Antibody Fv variants against the SET domain of Drosophila trr

The Fv covered a surface of strands and adjoining loops on the SET domain of the Drosophila melanogaster histone-lysine N-methyltransferase trr. At its centre lay a strand in which glutamates were interspersed with aliphatic side chains. All structures and binding outcomes described here were computed predictions, not measurements.

Target sequence: NNVYLARSKIQGLGLYAARDIEKHTMIIEYIGEVIRTEVSEIREKQYESKNRGIYMFRLDEDRVVDATLSGGLARYINHSCNPNCVTEIVEVDRDVRIIIFAKRKIYRGEELSYDYK

Starting Fv: VH: EVQLVQSGAEVKKPGSSVKVSCKASGGTFRYHIFSWVRQAPGQGLEWMGGIDPMLDFANYAQKFQGRVTITADESTSTAYMELSSLRSEDTAVYYCARSPSPVSRHLDSWGQGTLVTVSS VL: NFMLTQPHSVSESPGKTVTISCTRSSGSIRIYYVYWYQQRPGSAPTTVIYRNNKRASGVPDRFSGSIDSSSNSASLTISGLKTEDEADYYCQSYELFFGFLVFGGGTKLTVL

A model of the two together, with the target as the first chain:
Amino acid sequence: NNVYLARSKIQGLGLYAARDIEKHTMIIEYIGEVIRTEVSEIREKQYESKNRGIYMFRLDEDRVVDATLSGGLARYINHSCNPNCVTEIVEVDRDVRIIIFAKRKIYRGEELSYDYK
Amino acid sequence: EVQLVQSGAEVKKPGSSVKVSCKASGGTFRYHIFSWVRQAPGQGLEWMGGIDPMLDFANYAQKFQGRVTITADESTSTAYMELSSLRSEDTAVYYCARSPSPVSRHLDSWGQGTLVTVSS
Amino acid sequence: NFMLTQPHSVSESPGKTVTISCTRSSGSIRIYYVYWYQQRPGSAPTTVIYRNNKRASGVPDRFSGSIDSSSNSASLTISGLKTEDEADYYCQSYELFFGFLVFGGGTKLTVL
């Protein structure tokens, strides 16, 4: 396994490299439920009312991936303005997938990050 | 309507570099991925690389890694491709092309092409 | 990475049907969409088929696309062949590695 979950040195939980990861290697997929923007706005209010952490990734003007309840470990990857990862949105077998790749070589023990833009 | 307008033809000597521009109009520049595709005389289409302007992230075909640099300037809605250490086999028409969204790998709009001739 | 293999040329008479194949060397053809482009001499390519089997705007319904998992290939079929269909045709696909696009070698269609 290429990643592990641990306390972030910045805040909360973060995802870390379990071994050296070469540039442009696929690290992990951001998994969740594809929903429409209007649904995401309703859910966000519901999650806030229950003091639940919110994990959502916008695909385009109309669609969002909601990883809050059914997501994987990629939801814990934190933001950085100088990231070591990059995201790619891609159509695969009539589905949309969000893939996290190494932007550069990442050494074991580094915290993973991408620019949330 | 989307339009991609490329810079004009160039004649270059071996060992030099060329930088081709591609100005996009129509749509919002940063929501599209821009690719560079070349075609040598009588040959097929060859993808060189592409850039996501929003992420400021470019990737290149292995064949061109180290010789090609692809950049984008959101303020002018212009993508650029620079190819260095030119050789005669780099003589080709260079196209810029655009995908309709960050999700798609469809090249739905193409520039008019830029002929680059490399000769001594 | 992978390759897309097309016949170098195909020919057929007006009114007939031609099929241009595009075989993917690795990875499943079912997983990644195939796109088809038409290129006339001196012009940039234009889209004929996107997402395996959808016609681009303005493309006649005699153009169709399909994929076949058993042969790991895609096909462009042109029925009711017309002389204006004479052009080079390219298939194109991709893979998960960021930004990678691959074109087939191209097929010259001659209408006799």

HC and LC mark the binder's heavy and light chains, numbered sequentially rather than by an antibody scheme. Each candidate was compared with the reference, the best design up to that point, initially the starting Fv.

(1) LC Y33R in the binder greatly weakened predicted binding. The CDR-L1 tyrosine had rested against target Glu91. Arginine could in principle pair with that acid, but the candidate could not be placed reliably on the target.

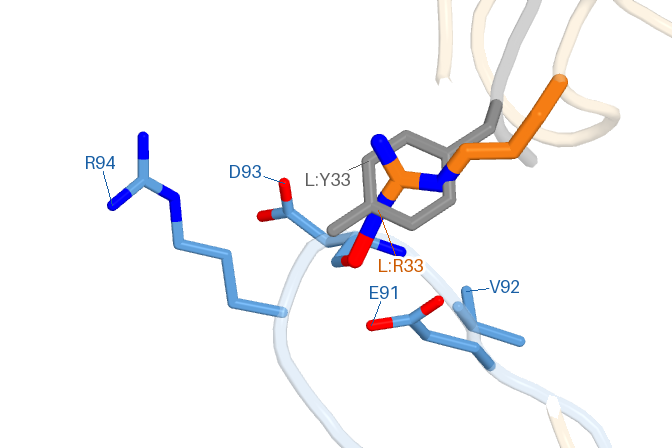
LC Y33R near target Glu91, Val92, Asp93 and Arg94, with the old side chain gray, the new one orange and target residues blue. Dashes in these pictures mark polar contacts in a single prediction; the description keeps to bonds found in a majority of the models.

(2) LC Y33E, applied to the reference, yielded a much looser binder in the prediction. An acid replaced the ring beside target Glu91, and no dependable complex emerged. Since both charges fared badly, loss of the tyrosine seemed a likelier cause than repulsion alone.

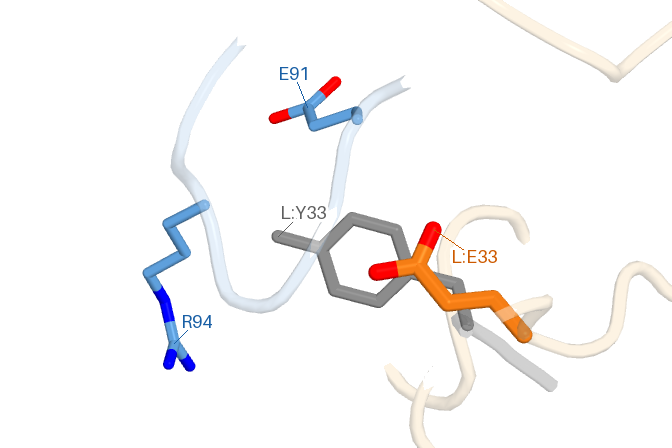
LC Y33E beside target Glu91 and Arg94.

(3) HC P102E was expected to weaken binding sharply. The CDR-H3 proline had only grazed target Ile89, and the glutamate's position was uncertain. A carboxylate may have been poorly suited to this aliphatic neighbour.

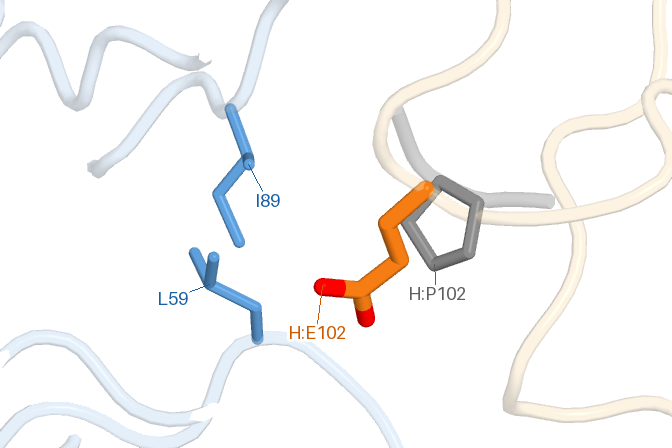
HC P102E with target Leu59 and Ile89.

(4) LC Y33F greatly reduced modelled affinity. Phenylalanine kept the ring that had met target Glu91 and lacked only the hydroxyl, yet gave no trustworthy binding geometry. This suggested that the hydroxyl mattered, although the starting contacts did not show why.

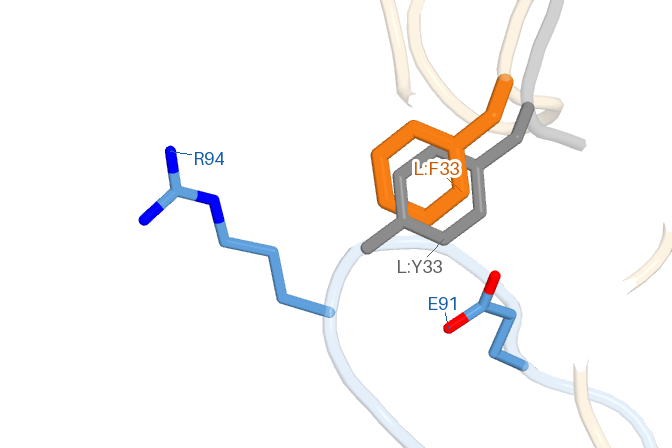
LC Y33F alongside target Glu91 and Arg94.

(5) LC Y35H produced a far looser predicted binder. This CDR-L1 tyrosine had made only marginal contact with target Glu91, and the smaller, more polar histidine left the complex poorly defined. So slight a contact did not explain so large a loss.

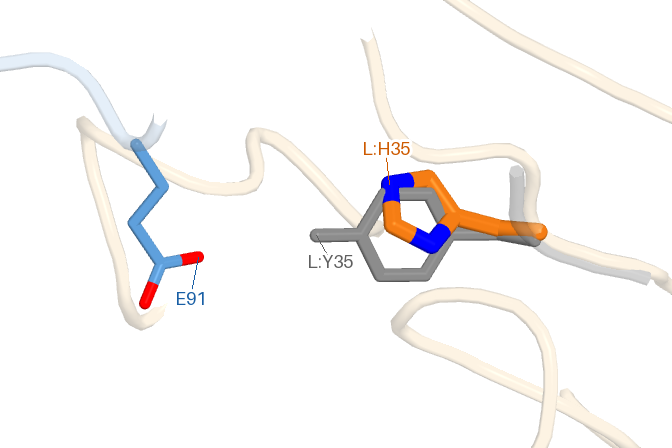
LC Y35H, superimposed on the reference pose, near target Glu91.

(6) LC Y94H was predicted to weaken binding severely. The CDR-L3 tyrosine had packed against target Val90 and hydrogen-bonded to the backbone of target Glu91. No reliable arrangement was found with histidine, which may have been too short to serve both roles.

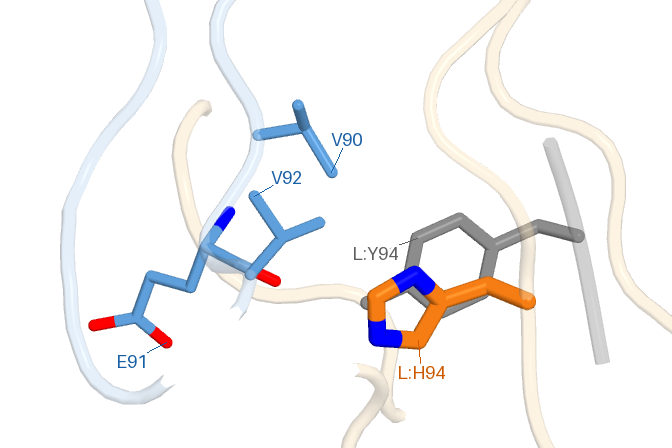
LC Y94H with target Val90, Glu91 and Val92.

(7) LC L96W lowered computed affinity by a wide margin. The CDR-L3 leucine had made a hydrophobic contact with target Ile99, whereas the tryptophan variant could not be positioned with confidence. The much larger indole may have crowded the site.

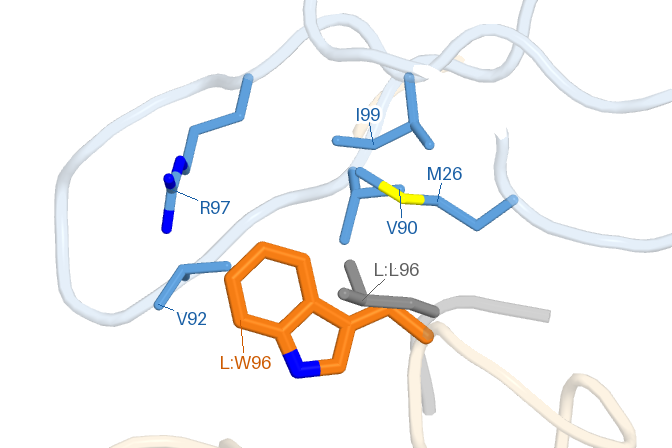
LC L96W among target Met26, Val90, Val92 and Ile99.

(8) LC Y33Q gave a binder modelled as much looser. Neutral glutamine replaced the ring against target Glu91, and the binding mode was again unresolved. Together with the arginine, glutamate and phenylalanine results, this implied a need for both the ring and the hydroxyl of tyrosine.

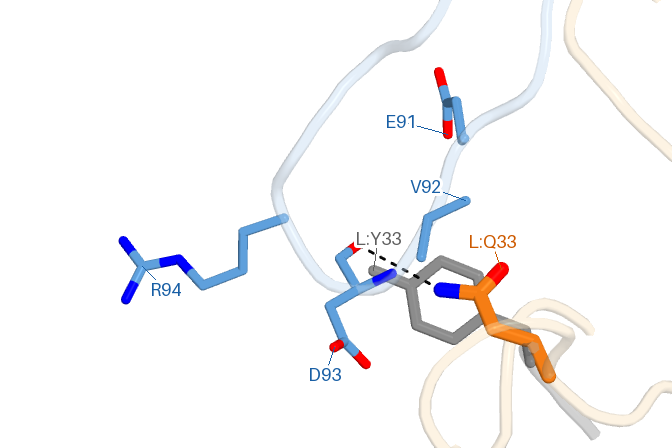
LC Y33Q near target Glu91, Val92, Asp93 and Arg94.

(9) HC L55E was expected to strengthen binding. The CDR-H2 leucine had merely brushed target Val86, Thr87 and Lys117. Glutamate packed against the same valine and threonine and formed a hydrogen bond to the latter, so a polar tip probably anchored a side chain that had been loosely engaged. The mutation was carried forward into a new reference.

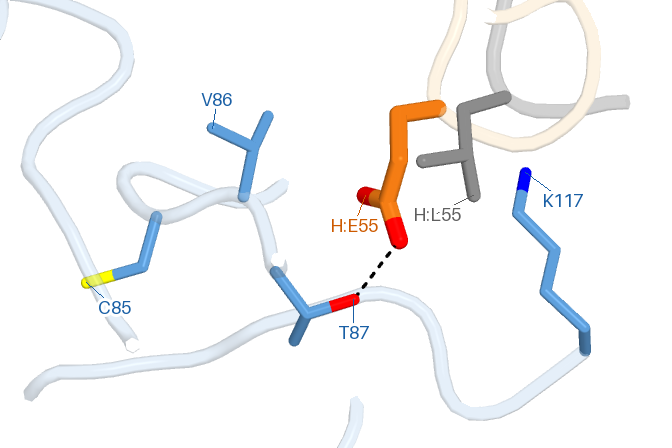
HC L55E with target Cys85, Val86, Thr87 and Lys117.

(10) HC R105Y in this background greatly weakened predicted binding. The CDR-H3 arginine had formed a salt bridge with target Glu88, donated a hydrogen bond to the backbone of target Ile89 and lain against target Val90. The tyrosine variant had no well-defined placement, plausibly because a rigid, neutral ring could not reproduce those polar interactions.

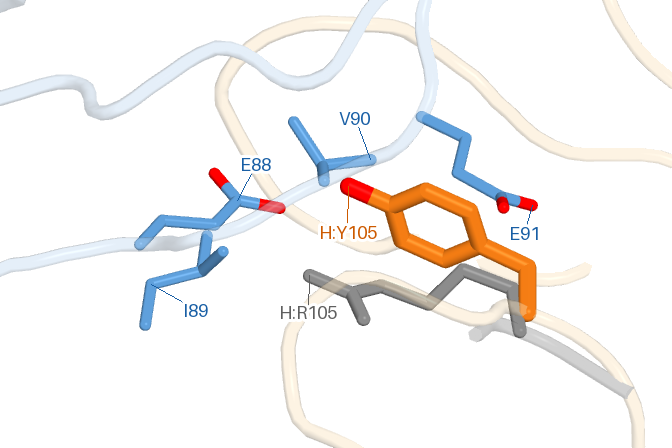
HC R105Y, superimposed on the reference pose, near target Glu88, Ile89, Val90 and Glu91.

(11) HC P102L, applied to the reference, yielded a tighter predicted binder. Proline had only skimmed target Leu59, Asp60 and Ile89, whereas leucine packed against that isoleucine. Given the earlier loss with glutamate, the gain probably reflected a better hydrophobic fit rather than simple removal of the proline. The mutation was retained alongside HC L55E.

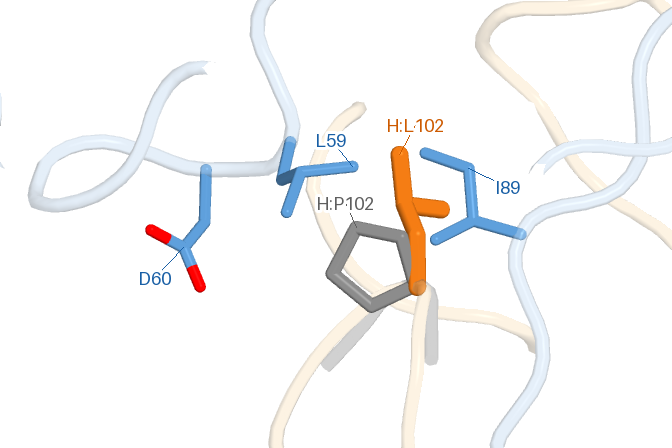
HC P102L beside target Leu59, Asp60 and Ile89.

(12) HC V103A was computed to strengthen binding. The CDR-H3 valine had contacted target Ile89, Glu91 and Val96. Alanine packed against target Ile89, Val90 and Val96, and its backbone hydrogen-bonded to that of target Glu91. The smaller side chain presumably let the loop approach the strand closely enough for main-chain pairing. This mutation also entered the reference.

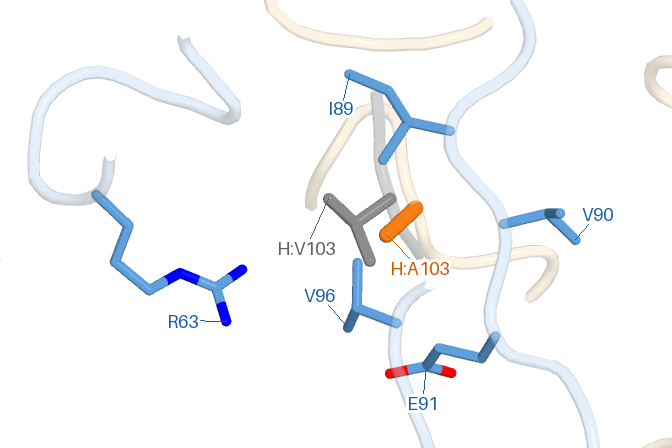
HC V103A among target Ile89, Val90, Glu91 and Val96.

(13) HC F57P sharply reduced modelled affinity. The CDR-H2 phenylalanine had lain against target His24, Val86 and Lys103, and no credible complex was obtained with proline. Loss of the broad aromatic surface, the constraint proline places on the backbone, or both could have been responsible.

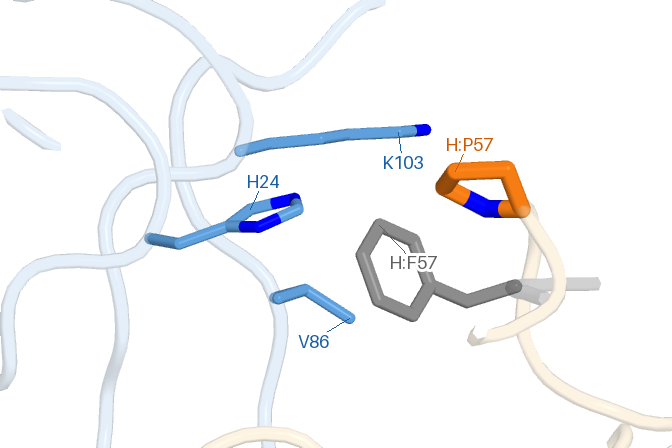
HC F57P, superimposed on the reference pose, near target His24, Val86 and Lys103.

(14) LC R30T yielded a binder predicted to be about equivalent to the reference, which was kept. The CDR-L1 arginine had formed a salt bridge with target Asp93, while threonine scarcely reached target Asp93 and Arg94. LC Ile31 also lost its packing against that aspartate. These contacts apparently contributed little, as is common where water competes for charged groups.

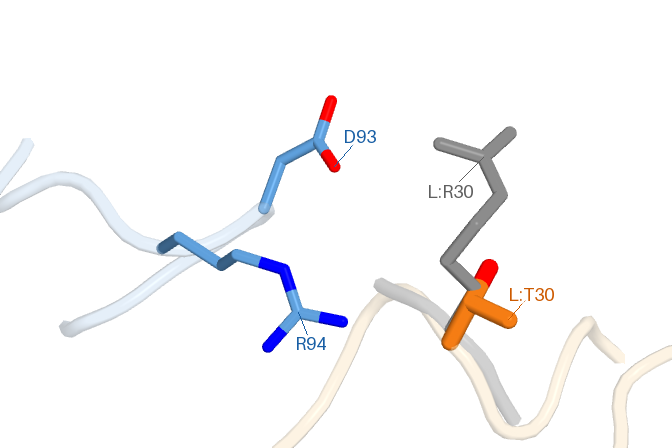
LC R30T beside target Asp93 and Arg94.

(15) LC R30W was expected to leave binding essentially unchanged. The salt bridge to target Asp93 gave way to packing and a backbone hydrogen bond with target Arg94. Because threonine had done about as well with hardly any contact, the position seemed tolerant of varied side chains. The mutation was not adopted.

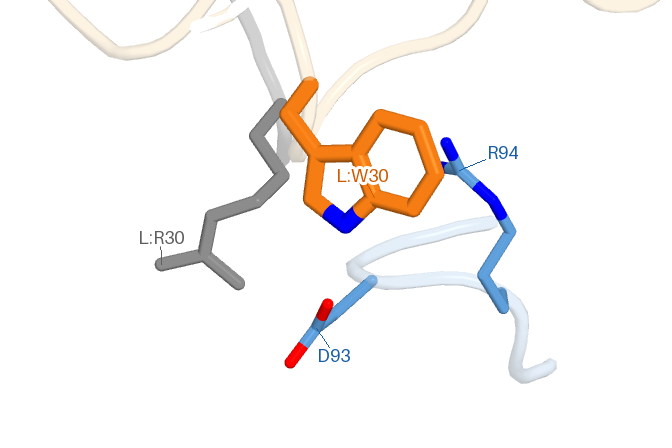
LC R30W with target Asp93 and Arg94.

(16) HC R105Y, now in the reference carrying HC P102L and V103A, again greatly weakened predicted binding. This time tyrosine could be placed, hydrogen-bonding to target Glu88 and packing against target Val90. However, the arginine's salt bridge and its bond to the backbone of target Ile89 were gone, and HC Ala103 no longer packed against target Val96. A neutral hydrogen bond appeared to be a poor substitute for the arginine's network.

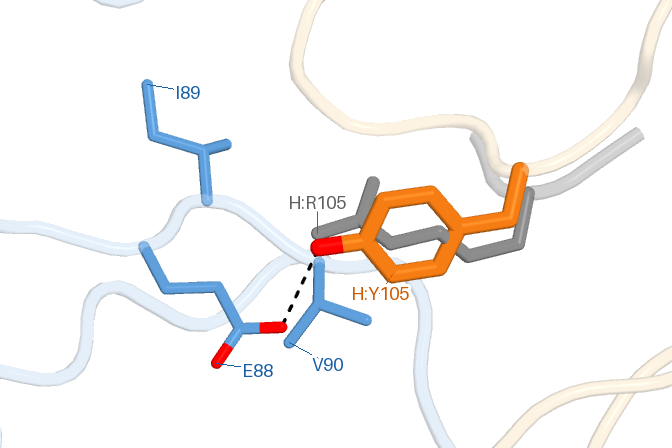
HC R105Y alongside target Glu88, Ile89 and Val90.

(17) LC I31K gave a binder with about the same computed affinity as the reference and was not carried forward. Lysine preserved the isoleucine's main-chain hydrogen bond with target Asp93, but packed against target Val92 instead of the aspartate. HC Ala103 lost its packing against target Val90, and LC Arg30 lost its salt bridge to target Asp93. The preserved bond, which requires no particular side chain, may explain the tolerance.

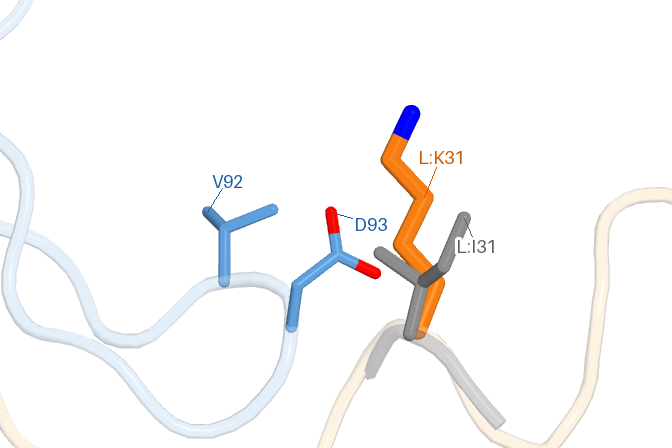
LC I31K near target Val92 and Asp93.

The best design overall was candidate 12, which combined HC L55E, P102L and V103A with an unchanged LC. It was predicted to bind far better than the starting Fv, and its interface was modelled with confidence.

Final Fv: VH: EVQLVQSGAEVKKPGSSVKVSCKASGGTFRYHIFSWVRQAPGQGLEWMGGIDPMEDFANYAQKFQGRVTITADESTSTAYMELSSLRSEDTAVYYCARSPSLASRHLDSWGQGTLVTVSS VL: NFMLTQPHSVSESPGKTVTISCTRSSGSIRIYYVYWYQQRPGSAPTTVIYRNNKRASGVPDRFSGSIDSSSNSASLTISGLKTEDEADYYCQSYELFFGFLVFGGGTKLTVL

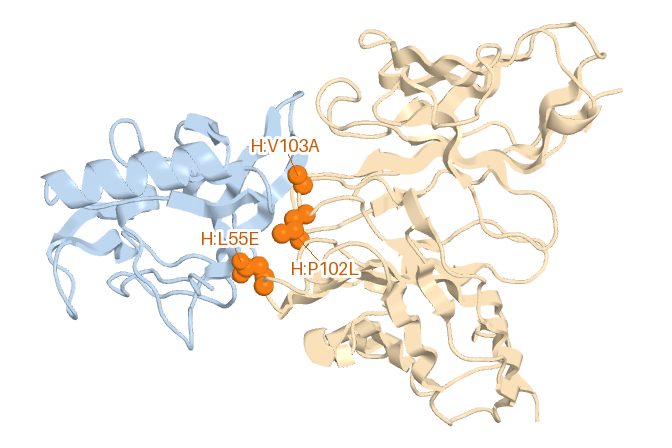
The final complex, with the target pale blue, the binder pale orange and the side chains at HC L55E, P102L and V103A as orange spheres.

Overall, the predictions favored a binder that engaged both the backbone and the side chains of the target strand from Val86 to Val92. HC Arg105 supplied the positive charge for target Glu88 and a donor for the adjacent backbone. LC Tyr94 combined packing on target Val90 with a bond to the backbone of target Glu91, and LC Tyr33 lay against that glutamate. The preferred HC also had a hydrogen-bonding glutamate at position 55 facing target Thr87, an aliphatic leucine at 102 against target Ile89, and a small alanine at 103, where the main chains paired. Further contacts, including a salt bridge from LC Arg51 to target Glu91 and backbone hydrogen bonds from LC Phe98 and Gly99 to target Glu88, were not probed by mutation.

The predictions disfavored every tested replacement of LC Tyr33, even phenylalanine, as well as histidine for LC Tyr35 or Tyr94 and bulky tryptophan for LC Leu96. They also argued against an acid at HC 102, proline for HC Phe57 and tyrosine for HC Arg105. LC positions 30 and 31, facing the target loop at Asp93 and Arg94, accepted the side chains tried with little predicted gain or loss.